A phenylalanine lay on one strand of the binding site, amid a mixture of aliphatic and small polar side chains. It belonged to the target, a virion structural protein from Kyanoviridae, which was paired here with a helical minibinder of 76 residues.

Target sequence: MAITPLNVFRTIRHQVTTSTVGVYTAPANVASIVLGAYAANVSTGIATVTASHYRGTDGLGEIAVVNNIKIPTNDTLSMIDGKLILETDDEFRISASADSTVELTLNILETAKQ

Starting binder: PNMMEAVLIMVDEFLEFVREVGGGRILSVDKMEMLGDIQAAVINDMLEYADYENMSEREIKALFRSEMERRVREHQ

Backbone model:
């Protein structure tokens, strides 16, 4: 009888900057399922956001989830439709057009691989 | 379905449940976190106690939904 794996829901919160940051790295032996990725523009002007899926082992590096997409003042962008799977050591990376403009929330279910 | 397939089936149903709760709008961070924690607990229980390998996708979704609704009511 196989041991039932522990599933853990995590919320990642991040104040986005102009520097690209890998805000979440999928742990070893875990499939990480991004269930929500929200970018809220809390500034007084239009901001843009870029988010990517990073994988260092497939020769592609960063693959855009959204690229320089505009978010109106006081609005929130849902960056994924459905779910995004991060395998071990994959990263969710993000940057914005200006500091202090975009706040990120990620909702992730981590499930142990068998 | 195997374990990972069952988890993905339950995640799909969770996403539909969340969309219904929000009426198509994005939920607050606190509400989403609460629902996500309940999701993880329901999935853990189903993987431990349900005979998911011998259930159809429809049956897995129905049981998952029922357990989500019950726990949400208990949370208030």
């Amino acid at each position: 009888m196989a041991i039932t794996p522990l599933n853990v829901f995590r919320t990642i919160r991040h104040q986005v900057t102009t520097s690209t940051v890998g805000v979440y790295t999928a742990p070893a032996n875990v499939a990480s399922i991004v269930l929500g990725a929200y970018a809220a523009n809390v500034s007084t002007g239009i901001a843009t956001v870029t988010a990517s899926h990073y994988r260092g082992t497939d020769g592609l590096g960063e693959i855009a989830v959204v690229n320089n997409i505009k978010i109106p003042t006081n609005d929130t962008l849902s960056m994924i439709d459905g779910k995004l799977i991060l395998e071990t050591d994959d990263e969710f990376r993000i940057s914005a057009s200006a500091d202090s403009t975009v706040e990120l929330t990620l909702n992730i279910l981590e499930t142990a691989k068998q | 379905p195997n374990m990972m397939e069952a988890v993905l089936i339950m995640v799909d149903e969770f996403l539909e449940f969340v969309r219904e709760v929000g009426g198509g709008r994005i939920l607050s961070v606190d509400k989403m976190e609460m629902l996500g924690d309940i999701q993880a607990a329901v999935i853990n229980d189903m993987l431990e106690y349900a005979d998911y390998e011998n259930m159809s996708e429809r049956e897995i979704k129905a049981l998952f939904r029922s357990e989500m609704e019950r726990r949400v009511r208990e949370h208030q």

All structures and effects described here are computational, predicted rather than measured in an assay.

In the starting complex, the binder's first helix rested against the target's Ile33, Leu35 and Thr111 and formed a salt bridge to its Lys83. The second helix ran past the target's phenylalanine, Phe9, contacting Asn107 and Asn7. Each mutant was made from, and compared with, the current lead, initially this starting design.

## Binder positions 40 and 47

Ala40Pro with Leu47Thr was predicted to be strongly deleterious. In the second helix, Ala40 had rested on the target's Asn7 and Val8, while Leu47 only grazed Asn7. The mutant could not be placed reliably on the target. Proline lacks the amide hydrogen needed for helical hydrogen bonding, and β-branched threonine favors helices less than leucine, so either could have contributed.

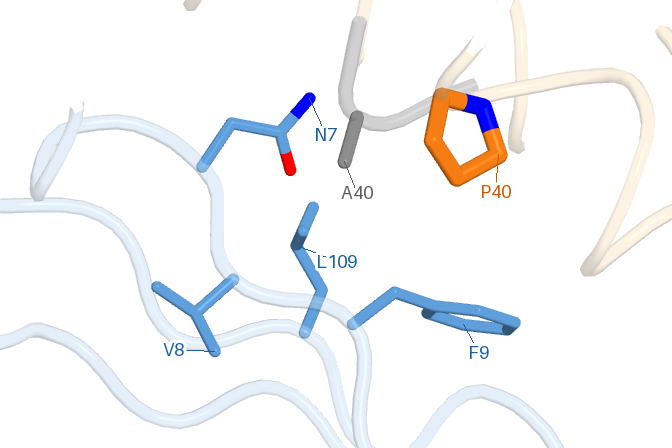
Ala40Pro near the target's Asn7, Val8 and Phe9, with the old side chain gray, the new one orange and target residues blue. The close-ups each come from a single predicted structure, whose polar contacts are dashed; the text goes by what most predictions agree on, which may be fewer bonds.

## Binder positions 36 and 39

For Gly36Thr with Gln39Tyr, the predicted effect was strongly negative. Both original residues lay in the second helix at the edge of the target's Phe9, with Gln39 also brushing Leu35 and Leu109. No dependable binding arrangement emerged. Added bulk may have crowded this surface, although the two mutations could not be judged separately.

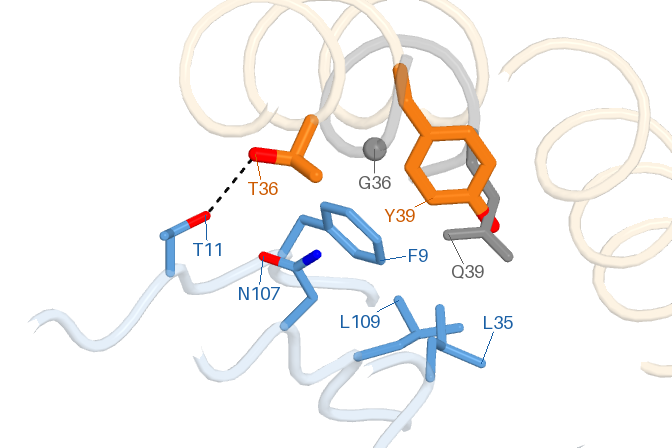
Gln39Tyr and Gly36Thr beside the target's Phe9, Leu35 and Leu109.

## Binder positions 29 and 33

Val29Tyr with Glu33Gln was expected to reduce affinity. In the second helix, Val29 had made slight contact with the target's Thr11 and Thr105, whereas tyrosine lay against Thr11 and Arg13. Gln33, like the glutamate, only skimmed Phe9 and Thr11. The contacts did not explain the loss, and the mutant was set aside.

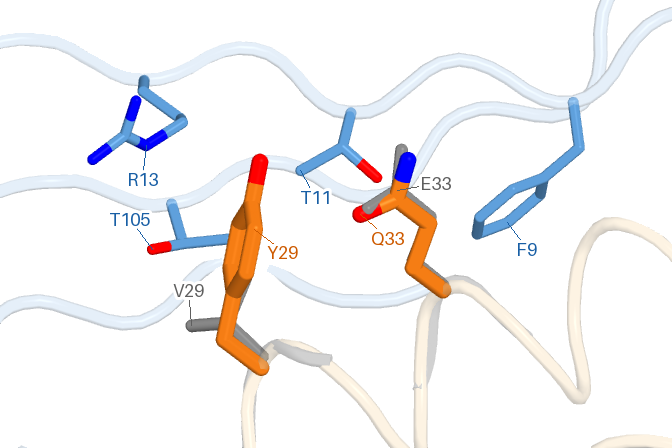
Val29Tyr and Glu33Gln with the target's Phe9, Thr11, Arg13 and Thr105.

## Binder position 47

Leu47Met was predicted to be neutral. The leucine's marginal contact with the target's Asn7 gave way to methionine packing on the loop residue Leu6. Both side chains are nonpolar and suit a helix, which may explain the even exchange. Leucine was retained.

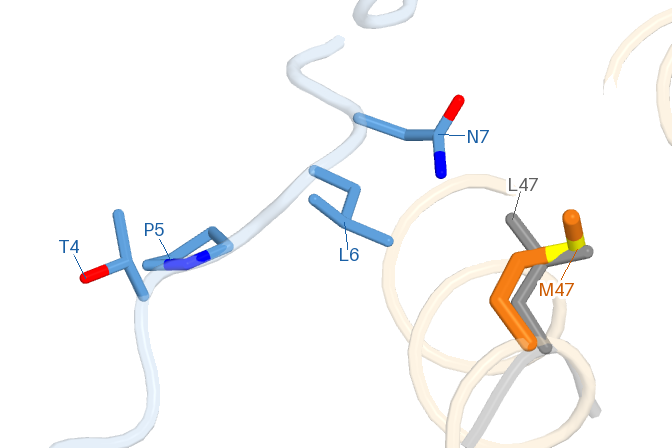
Leu47Met near the target's Pro5, Leu6 and Asn7.

## Binder positions 32 and 47

Combining Met32Leu with Leu47Met gave a predicted loss. Met32, in the second helix, had lain against the target's Asn107, but leucine met Tyr38 instead. Met47 only grazed Asn7 this time. Because Leu47Met alone had been neutral, Met32Leu was the likelier cause, perhaps because a shorter, branched chain could not fit as methionine did.

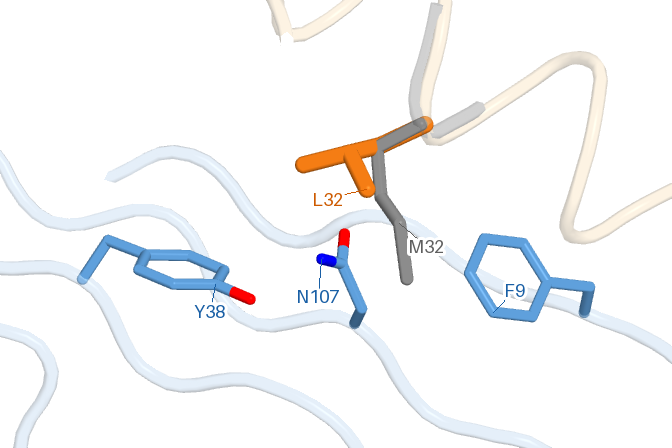
Met32Leu among the target's Phe9, Tyr38 and Asn107.

## Binder positions 3 and 39

Met3Leu with Gln39Arg was expected to reduce affinity sharply. Met3, in the first helix, had contacted the target's Gln114, and Gln39 had bordered Phe9, Leu35 and Leu109. The mutant's position on the target was uncertain. A charged arginine would plausibly be costly against that nonpolar patch, but a contribution from Met3Leu could not be excluded.

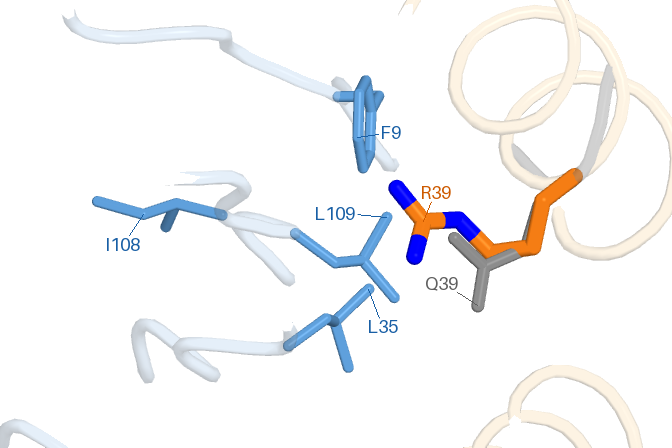
Gln39Arg, laid onto the earlier design's pose, near the target's Phe9, Leu35 and Leu109.

## Binder position 14

Phe14Val brought a large predicted loss. The aromatic ring had extended from the first helix onto the target's Leu35, and without it no convincing complex was obtained. Valine was probably too short to cover that leucine, and may also have supported the binder's own fold less well.

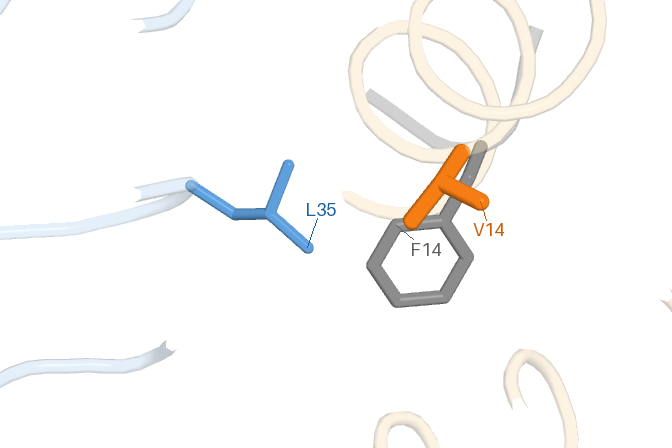
Phe14Val, superimposed on the earlier design's pose, opposite the target's Leu35.

## Binder position 40

The predicted effect of Ala40His was strongly negative. Alanine had fitted its methyl group against the target's Asn7 and Val8, whereas the histidine mutant had no well-defined placement. A rigid ring may have been too bulky where the helix approached the strand so closely.

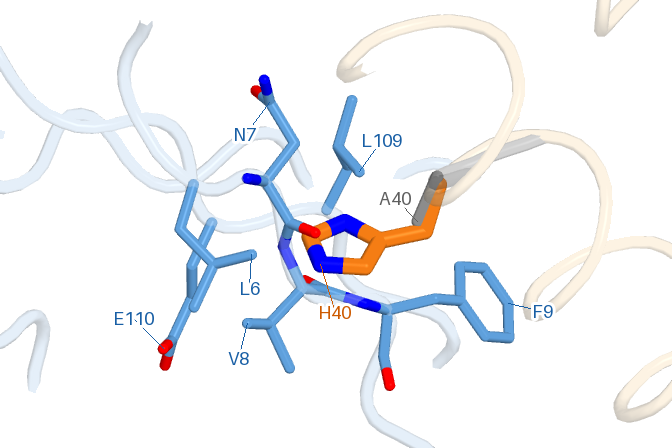
Ala40His, overlaid on the earlier design's pose, beside the target's Asn7, Val8 and Phe9.

## Binder position 39

Gln39Met was predicted to be beneficial. Where glutamine had only brushed the target's Phe9, Leu35 and Leu109, methionine settled against them. A flexible, nonpolar chain probably suited this patch because it could fill the space without burying an amide or a charge, and without the bulk of tyrosine. This mutant became the current lead.

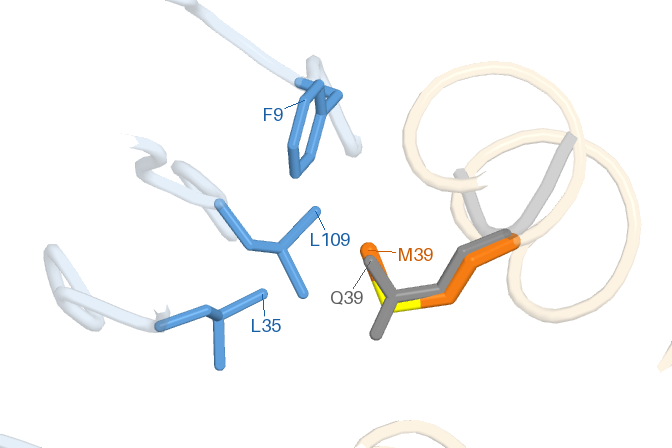
Gln39Met with the target's Phe9, Leu35 and Leu109.

## Binder position 32

Met32Ser was predicted to be highly deleterious. Methionine's packing on the target's Asn107 dwindled to faint contact with Asn107 and Phe9. Together with the leucine mutant, this suggested that the position depended on a long, unbranched side chain.

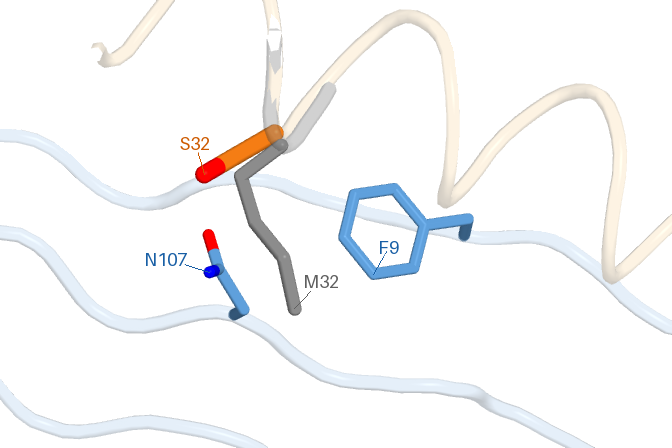
Met32Ser near the target's Phe9 and Asn107.

## Binder position 12

A large predicted loss followed Asp12Tyr. The aspartate, in the first helix, had formed the salt bridge with the target's Lys83, and the mutant could not be positioned with confidence. Tyrosine offered no negative charge to the lysine, so the ion pair may have helped to anchor this helix.

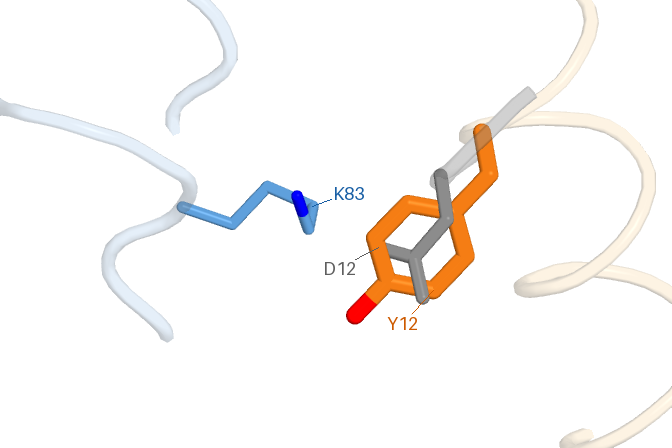
Asp12Tyr opposite the target's Lys83.

## Binder position 40 again

Ala40Asn left predicted affinity essentially unchanged. In the current lead, alanine contacted the target's Asn7. Asparagine hydrogen-bonded to that residue and also packed on Val8 and Phe9, while the binder's Glu33 gained contact with Thr11. The compact amide evidently fitted, but the cost of shedding its water may have offset the new interactions. Alanine stayed.

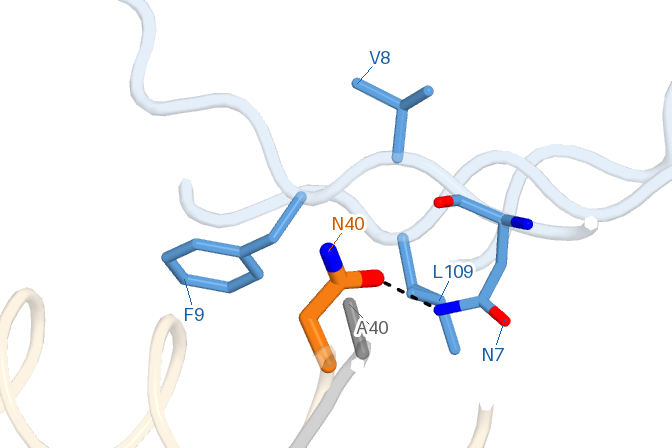
Ala40Asn alongside the target's Asn7, Val8 and Phe9.

## Binder positions 32 and 33

For Met32Glu with Glu33Val, the predicted effect was negative and large. Glu32 lay against the target's Tyr38 instead of Asn107, while Val33 remained as marginal to Phe9 and Thr11 as its predecessor. The result matched the other replacements of Met32, suggesting that nonpolar character mattered as well as length, although Glu33Val may have shared responsibility.

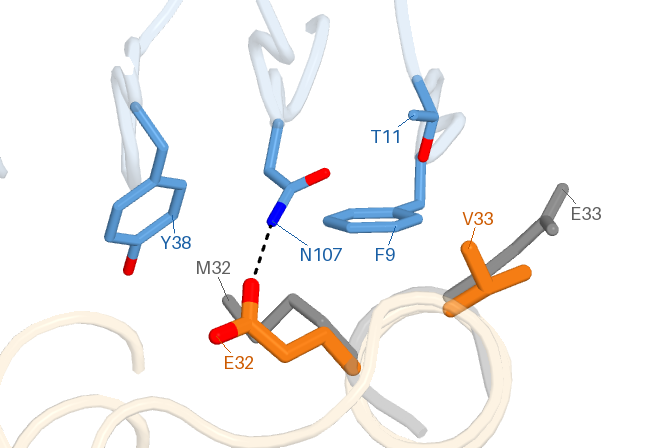
Met32Glu and Glu33Val with the target's Phe9, Thr11, Tyr38 and Asn107.

## A further substitution at position 40

Ala40Lys was expected to reduce affinity greatly. Lysine extended alanine's contact with the target's Asn7 to Val8 and Phe9, but the binder's Asn44 lost its packing on Asn7. The long, charged chain may have disturbed the neighboring helical turn. Of the replacements tried here, only the compact asparagine had been tolerated.

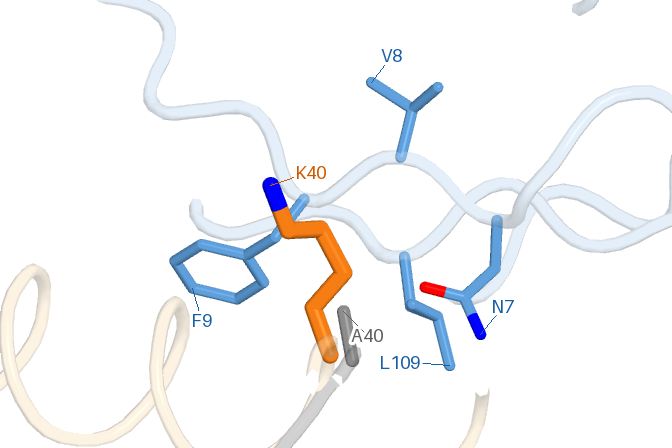
Ala40Lys beside the target's Asn7, Val8 and Phe9.

## Binder position 37

Asp37Gln produced a predicted gain. From the second helix, aspartate had scarcely reached the target's Phe9, whereas glutamine packed on it and hydrogen-bonded to its backbone. The binder's Glu33 also gained packing on Phe9 and a hydrogen bond to Thr11. Glutamine's extra methylene and uncharged amide probably let it engage the strand's backbone. The mutation joined Gln39Met in the current lead.

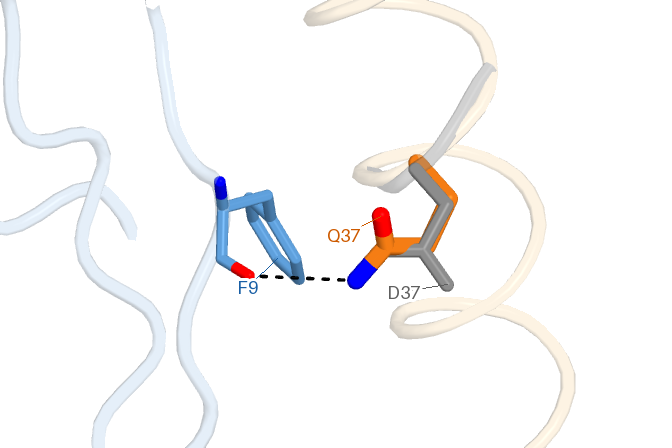
Asp37Gln next to the target's Phe9.

## Binder positions 3 and 33

Met3Tyr with Glu33Asp was expected to enhance affinity. In the current lead, Met3 only skimmed the target's Ala112 and Gln114. Tyrosine packed on Leu6 and Gln114 and hydrogen-bonded to Asn7 and Thr111, as befits a ring with a polar tip. The shorter Asp33 kept the hydrogen bond to Thr11 but gave up packing on Phe9. Neither mutation was tested alone, so the predicted gain belonged to the pair, and both were carried forward.

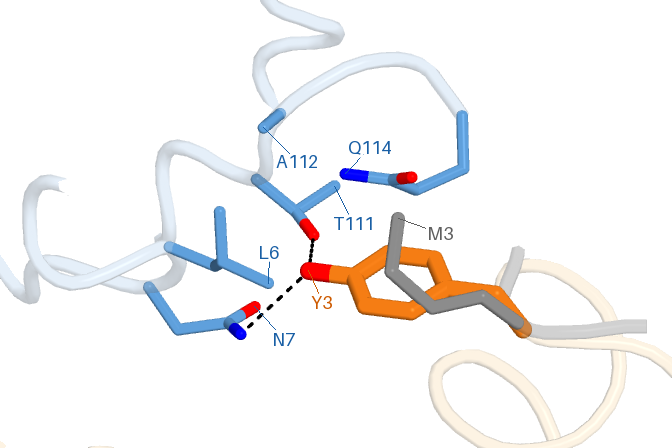
Met3Tyr among the target's Leu6, Asn7, Thr111 and Gln114.

## Binder position 42

Val42Ile had no appreciable predicted effect. Neither side chain made persistent contact with the target from this point on the second helix, so the added carbon presumably had little to act on at the interface. Valine was kept.

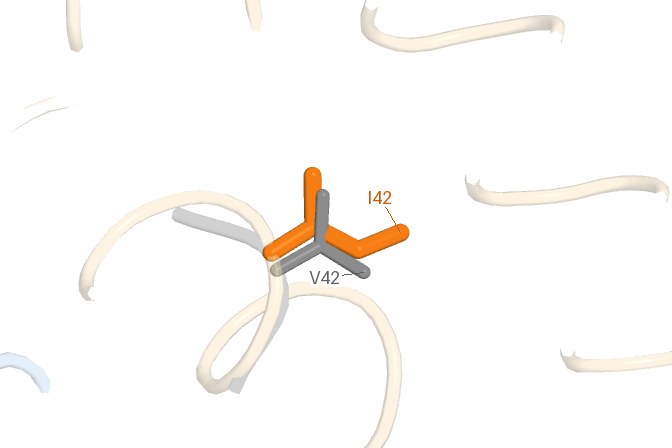
Val42Ile, with no target residue close enough to be drawn.

## Binder positions 7 and 36

Val7His with Gly36Phe was predicted to be severely deleterious. The binder's Val7, in the first helix, had rested on the target's Thr111, and Gly36 had just touched Phe9. No reliable complex was found. Either new ring might have obstructed close approach. Both replacements of Gly36 had now accompanied large predicted losses, though neither was isolated.

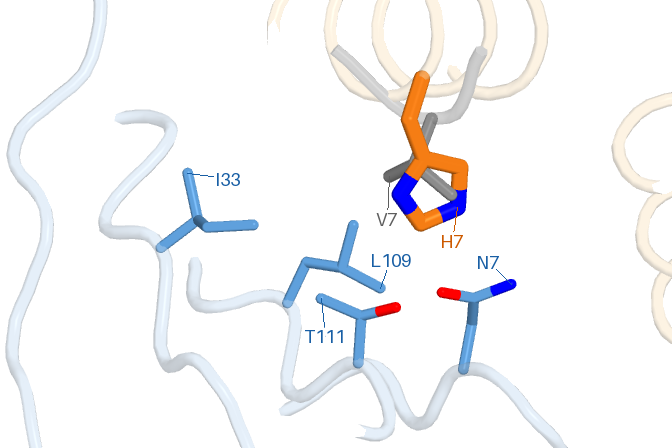
Val7His near the target's Asn7, Ile33, Leu109 and Thr111.

## Binder position 15

The predicted effect of Leu15Val was neutral. From the first helix, leucine had contacted the target's Leu35 and Gly82, whereas valine reached only Gly82. Meanwhile, the binder's Arg19 formed a salt bridge with the target's Asp81, which may have compensated for the lost packing. The current lead was unchanged.

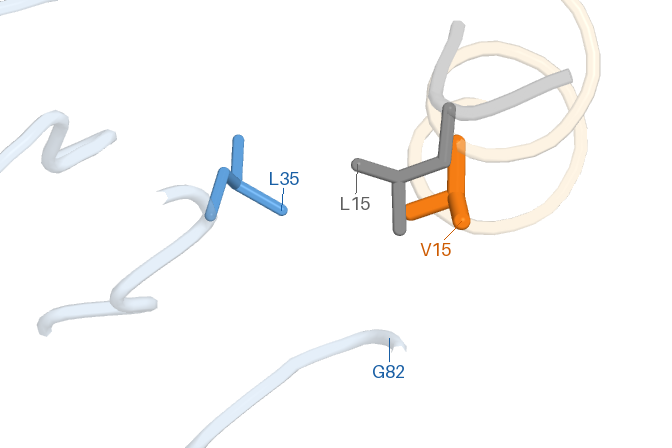
Leu15Val with the target's Leu35 and Gly82.

## What the target favored

The best design carried Met3Tyr, Glu33Asp, Asp37Gln and Gln39Met. Its interface was modelled with confidence, and its predicted gain over the starting design was large.

Final binder: PNYMEAVLIMVDEFLEFVREVGGGRILSVDKMDMLGQIMAAVINDMLEYADYENMSEREIKALFRSEMERRVREHQ

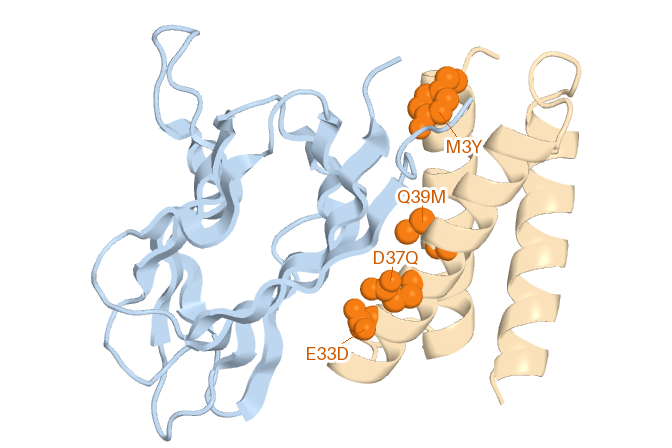
The final complex, with the target pale blue, the binder pale orange and the side chains that differ from the start as orange spheres.

The predictions favored nonpolar cover for the target's Phe9, Leu35 and Leu109, supplied by the binder's flexible Met39 and, over Leu35, its aromatic Phe14. They also favored methionine at binder position 32 against the target's Asn107, and an acidic residue at position 12 opposite Lys83.

Around this core, they favored polar groups with specific partners. The binder's Gln37 reached the backbone of the target's Phe9, while Tyr3 and Asp33, supported only as a pair, bonded to the target's Asn7 and Thr111, and to Thr11, respectively. The binder's Asn44 hydrogen-bonded to Asn7 in both starting and final designs, but was never varied. Binder positions 15, 42 and 47 accepted conservative nonpolar exchanges.

The predictions argued against shrinking the binder's Phe14 or Met32, removing the charge at position 12, or placing a ring or a long charged chain at position 40, where alanine or asparagine sufficed. Less certainly, since the evidence came from paired mutations, they disfavored proline at 40, tyrosine or arginine at 39, and added bulk at 7 or 36.